Biochemist: How does a binder grip a site that mixes backbone hydrogen-bonding groups with greasy and polar side chains? The target is the SUEL-type lectin domain of rice beta-galactosidase 11.

Its sequence: GGLKPTAVLSCPTKKTIQSVVFASYGNPLGICGNYTVGSCHAPRTKEVVEKACIGRKTCSLVVSSEVYGGDVHCPGTTGTLAVQAKCS

The starting minibinder, 81 residues long: MKKKKEYPLAYLIEFEDGTIALYYFVLPDKEKLKKRLRKQVKELKKIENSDNRLKLFVDEEFVDEEIKKLAKEIRKRFREN

Modelled complex:
Amino acid sequence: GGLKPTAVLSCPTKKTIQSVVFASYGNPLGICGNYTVGSCHAPRTKEVVEKACIGRKTCSLVVSSEVYGGDVHCPGTTGTLAVQAKCS
Amino acid sequence: MKKKKEYPLAYLIEFEDGTIALYYFVLPDKEKLKKRLRKQVKELKKIENSDNRLKLFVDEEFVDEEIKKLAKEIRKRFREN
């Protein structure tokens, strides 16, 4: 076995993650400022990211369907994670 | 088939206004990695700014010149830490 892919969100010096503006695991579309959900979206992605990251300078997010419940909504798909957040 | 190498491609952009943005792709093969990189180069040009910072992670264990060139192109369009 290998390590699970892990994304790291980090705020600049002396700032922490204050809000999650967008979060989707599945096949999100777009770029920063213009993200949209795709045909496949784990509905609790934002909640999971918020619980892992709010109030922290740095947080780690395992990019797997198991973490976000994507198996139910994205069967057989290797998922993509997109997150937009505000640091302050 | 069964387990095979996964190809992560990710970037984190830090904007001057305190916004951070992450995309983390996990691609099933090298061809899809290249296709995604080409698309991301095009998309990232739309938000290119010398004041923004970008951290790019791509699996470069393969000696593949196209992947290296695309990664370099993305990095040069943003300020790096």

Structural biologist: The structures and binding effects here are a prediction model's educated guesses, not measurements. In the starting model, the binder's second strand pairs with the backbone of target L81, V83, A85 and C87. Each mutant is compared with the baseline, the best design so far, and only improvements carry forward.

Biochemist: Is E14D, in the binder's first strand, bad news for binding?

Structural biologist: No, it's predicted to be neutral. Glutamate only grazes target S10 and P12, and the shorter aspartate keeps the charge and still brushes S10.

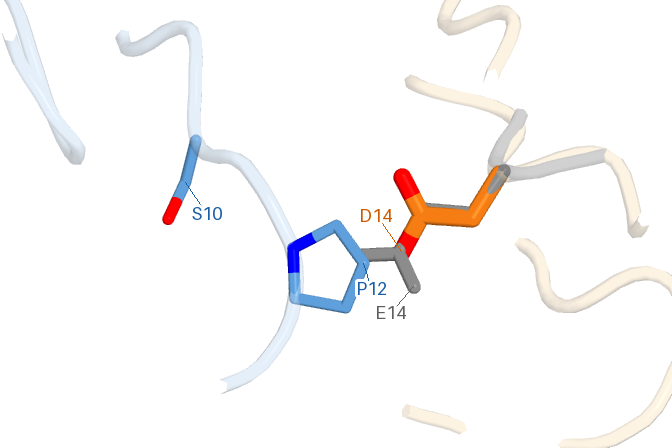
E14D beside target S10 and P12, with the old side chain gray, the new one orange and target residues blue. The close-ups each come from a single predicted structure, whose polar contacts are dashed; the text follows the consensus of the predictions, so the two can differ.

Biochemist: Suppose its neighbor changes, with I13V. What happens?

Structural biologist: Predicted binding changes little. Isoleucine has no steady contact, while valine, also a branched residue suited to strands, meets target C32. Elsewhere, binder V26 loses target T78.

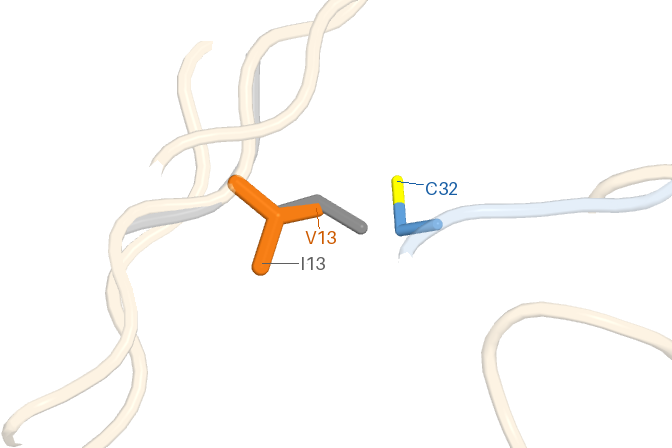
I13V beside target C32.

Biochemist: Do L27F, K35E and D59S together make a weaker binder?

Structural biologist: Yes, far weaker in the model. On the second strand, phenylalanine skims target T78, where leucine has no steady partner. The other two positions, in the first helix and a loop, stay off the target. These contacts don't explain so large a drop.

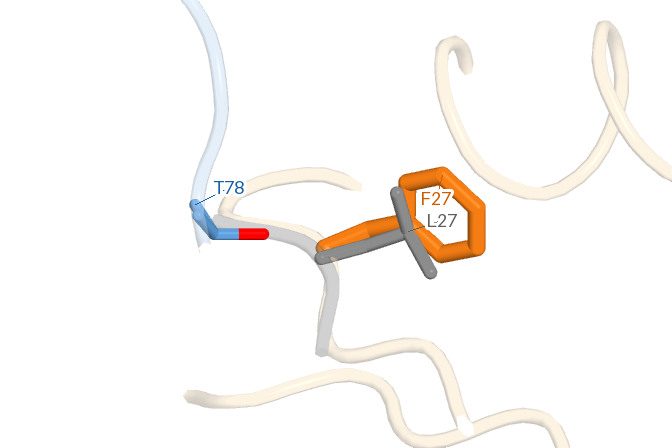
L27F beside target T78.

Biochemist: Do G18L and F25N, both in the second strand, improve binding?

Structural biologist: No, predicted binding is far worse, and the model cannot place the binder reliably. In the baseline, glycine hydrogen-bonds to the backbone of target C87, and phenylalanine rests on target T80. Leucine may crowd the pairing, or asparagine may sacrifice useful packing, but the effects can't be separated.

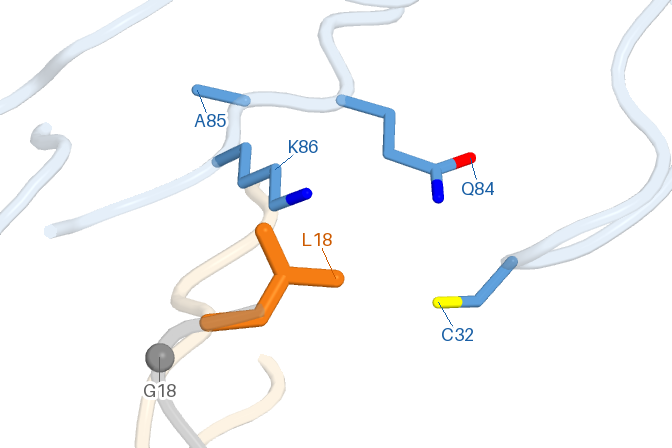
G18L near target C32, Q84, A85 and K86, with the old binder laid onto the new pose.

Biochemist: In what direction, if any, do I20V and I47V move binding?

Structural biologist: Slightly upward, by prediction, making this the new baseline. Binder V20 keeps its backbone bond to target A85 and its packing against A85 and C87, but lacks isoleucine's reach to target L9. In a binder loop, V47 brushes target C32 as well as I31. Either mutation could be responsible.

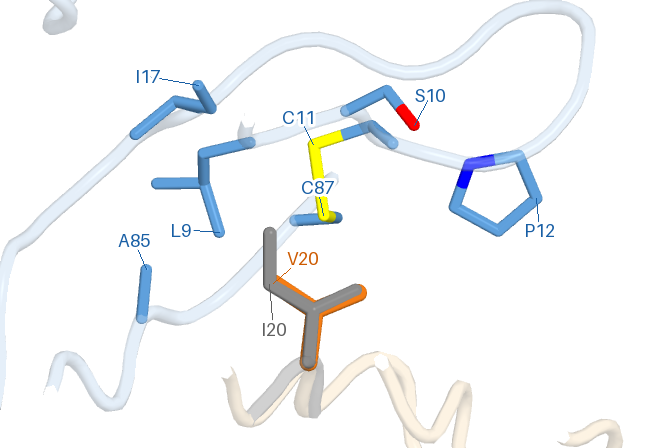
I20V among target L9, A85 and C87.

Biochemist: Are F15L, E16P and V47I bad news?

Structural biologist: Yes, modelled binding suffers. Leucine meets target C32 as phenylalanine does, loop position 16 stays out of contact, and isoleucine only grazes C32. Binder L22 loses its backbone hydrogen bond to target Y35. Proline might strain the turn between the binder's strands, though nothing isolates it.

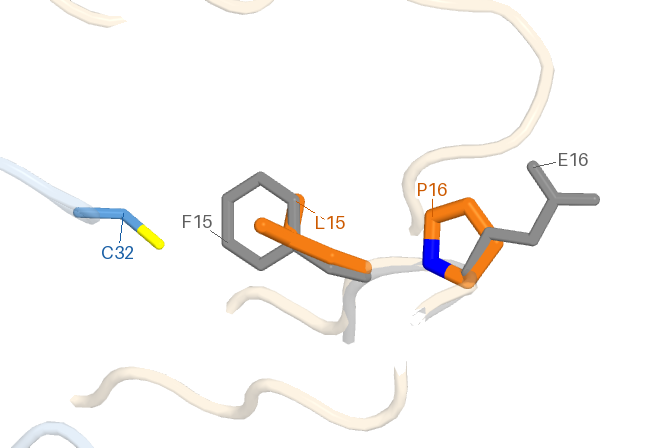
F15L and E16P near target C32.

Biochemist: Suppose A21N, Y23M and E43K go in together. What then?

Structural biologist: Binding is expected to improve, and all three join the baseline. On the second strand, alanine touches target C32 and Y35; asparagine keeps Y35 and hydrogen-bonds to target Q84, a natural partner for an amide. Methionine gives up tyrosine's bonds to the backbone of target L29 and G30 but still lies against target Y35, T80 and A82. Lysine, like glutamate, leans on target I31 from the first helix. The new bond may help, but the gain belongs to the set.

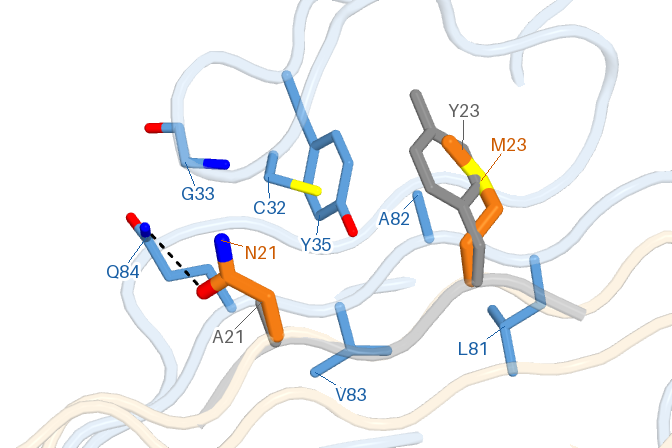
Y23M and A21N with target C32, Y35, A82 and Q84.

Biochemist: Do K3S and F15W weaken the binder?

Structural biologist: Probably, the prediction says. Loop position 3 has no steady contact either way. Tryptophan keeps phenylalanine's contact with target C32, but binder N21 loses its bond to target Q84, and binder M23 leaves target T80 and A82. The larger ring may disturb the neighboring strand.

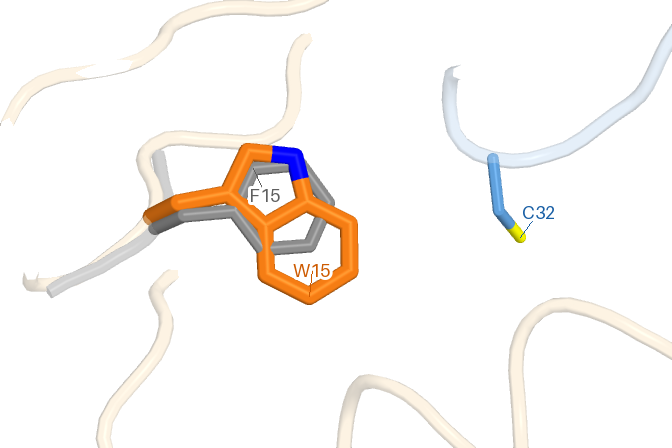
F15W beside target C32.

Biochemist: Does E14D improve binding on this baseline?

Structural biologist: No, here it makes predicted binding far worse. Both acids merely graze target S10 and P12, so local contacts don't explain it. Farther off, binder T19, L22 and M23 lose target Q84, L9 and A82, respectively, while other contacts form.

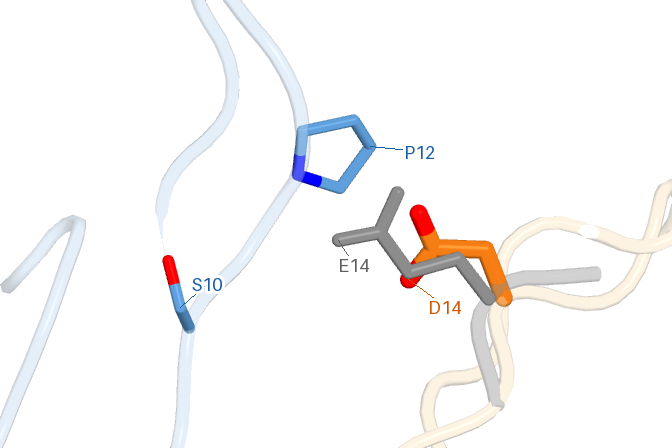
E14D with target S10 and P12.

Biochemist: Which way do V20I, D29S and K43E move binding?

Structural biologist: It stays about level in the model. Isoleucine regains target L9, glutamate sits more loosely on target I31 than lysine does, and loop position 29 remains off the interface. Binder L22 stops resting against target V83, so gains and losses may cancel.

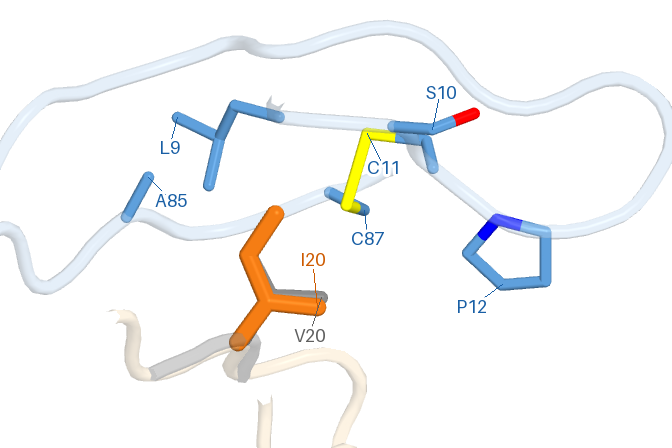
V20I among target L9, A85 and C87.

Biochemist: Is I13V bad news on the present baseline?

Structural biologist: No, good news: predicted binding rises, and the mutation is kept. Both side chains touch target C32, but with valine, binder N21 bonds to that cysteine's backbone and binder Y11 reaches target I31. A smaller side chain may let asparagine settle against this target loop, which would fit the neutral result when binder position 21 is alanine.

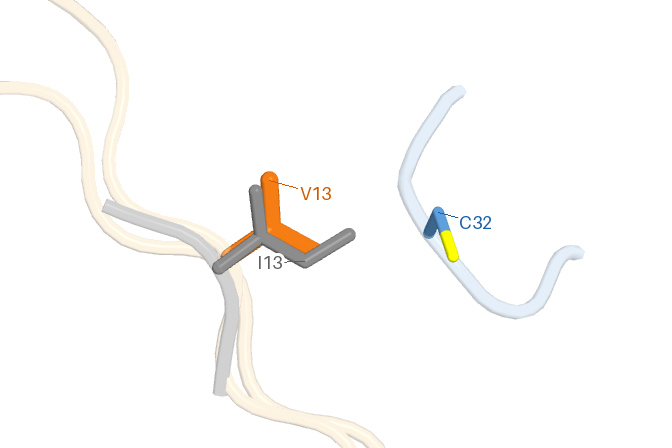
I13V with target C32.

Biochemist: Suppose E14D goes in next to that valine. What happens?

Structural biologist: Binding is predicted to weaken sharply. Glutamate skims target P12, and aspartate skims S10 too. Binder N21 loses its bond to target C32, and binder T19 again leaves target Q84. Aspartate generally suits strands less well, which might matter more once the binder carries N21.

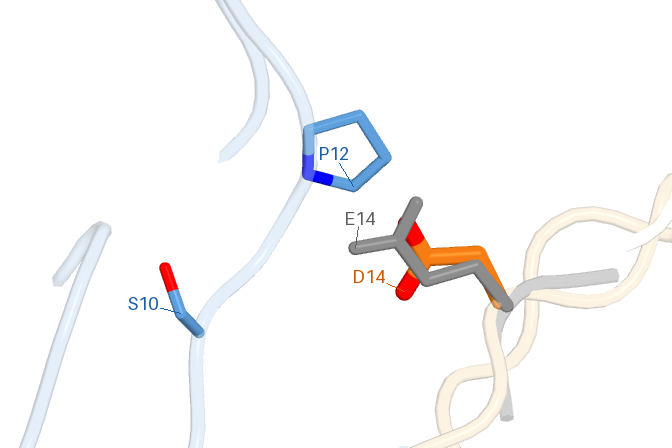
E14D near target S10 and P12.

Biochemist: Does R77L make this a weaker binder?

Structural biologist: No, computed binding is about unchanged. Neither the charged arginine nor the greasy leucine has a steady target contact from the second helix, although contacts shuffle elsewhere.

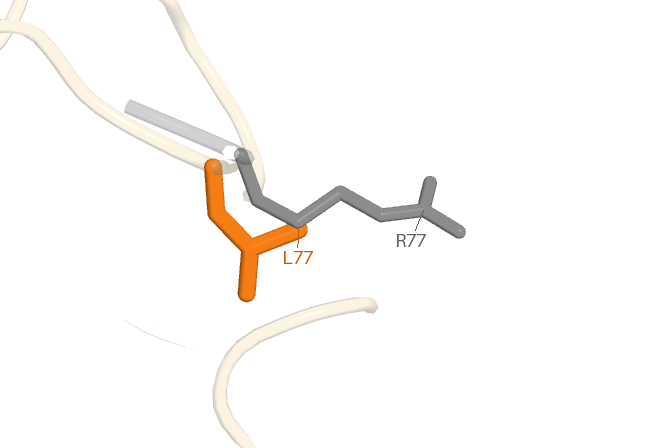
R77L, with no target residue close enough to draw.

Biochemist: Do L12H, T19R and Q40W improve binding?

Structural biologist: No, they make predicted binding worse. On the strands, histidine firms up leucine's faint contacts with target L9 and S10 and bonds to the S10 backbone, while arginine replaces threonine's packing against target Q84 with a hydrogen bond. On the first helix, tryptophan extends glutamine's contact with target I31 to C32. Yet binder V13 loses its packing with that cysteine, and binder N21 its bond. The bulkier residues may displace better interactions.

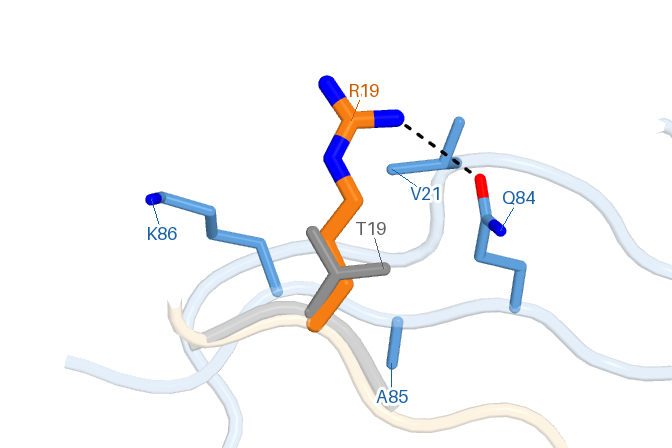
T19R near target Q84, A85 and K86.

Biochemist: In what direction, if any, do Q40E, R75K and N81I take binding?

Structural biologist: Slightly upward in the prediction, so they enter the baseline. Glutamate drops glutamine's contact with target I31, while binder positions 75, in the second helix, and 81, at the chain's end, remain off the target. Binder E14 settles against target P12, and binder F15 against target C32 and G33, although binder N21 loses its C32 bond. No single cause stands out.

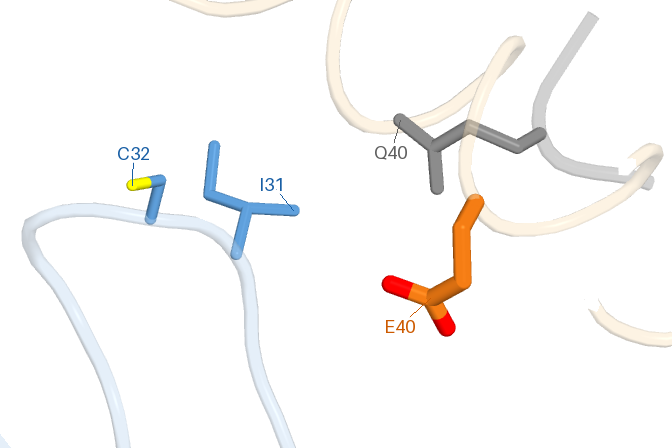
Q40E near target I31 and C32.

Biochemist: Is M23K bad news for binding?

Structural biologist: No, the model calls it neutral, so methionine stays. Lysine's long hydrocarbon stem can plausibly stand in for it against target Y35, T80 and A82. An added hydrogen bond to the backbone of target G30 comes with the loss of binder N21's bond to target Q84.

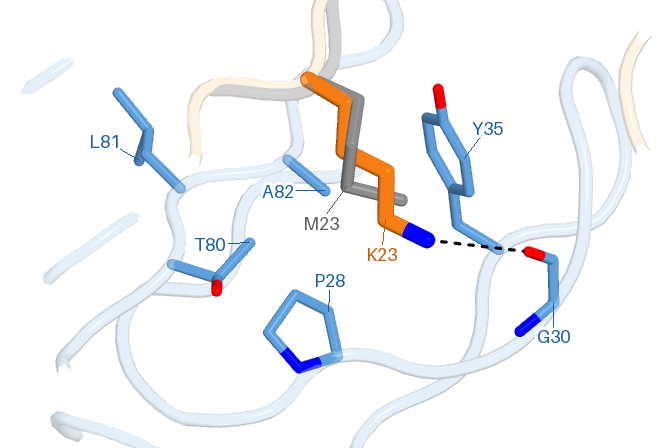
M23K among target G30, Y35, T80 and A82.

Biochemist: Which design is best overall?

Structural biologist: The one carrying I13V, I20V, A21N, Y23M, Q40E, E43K, I47V, R75K and N81I, predicted to bind far better than the start.

Its sequence: MKKKKEYPLAYLVEFEDGTVNLMYFVLPDKEKLKKRLRKEVKKLKKVENSDNRLKLFVDEEFVDEEIKKLAKEIKKRFREI

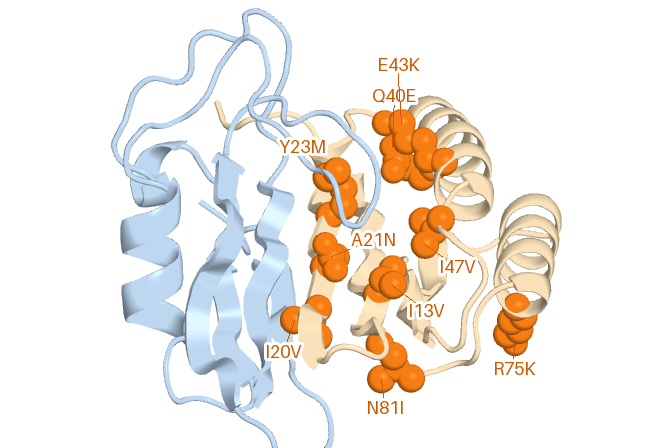
The final complex, with the target pale blue, the binder pale orange and side chains that differ from the start as orange spheres.

Biochemist: What does this target want from a binder?

Structural biologist: The predictions favor a paired strand, with binder G18, V20, L22 and Y24 bonding to the backbone of target C87, A85, V83 and L81. Along that binder strand, they favor a branched hydrophobic residue at 20, an amide at 21 facing target Q84, and a long side chain at 23 over target Y35. The best design also keeps its aromatic Y24 and F25, against target P5 and T80. Beside target C32, the preference is for binder valine at 13 and probably phenylalanine at 15.

In this setting, the predictions argue against aspartate at binder position 14. They also disfavor G18L with F25N, and the sets containing L27F, E16P or Q40W, with individual blame unresolved. Extra contacts don't guarantee better predicted binding, and a mutation that is neutral in one design can help or hurt once its neighbors change.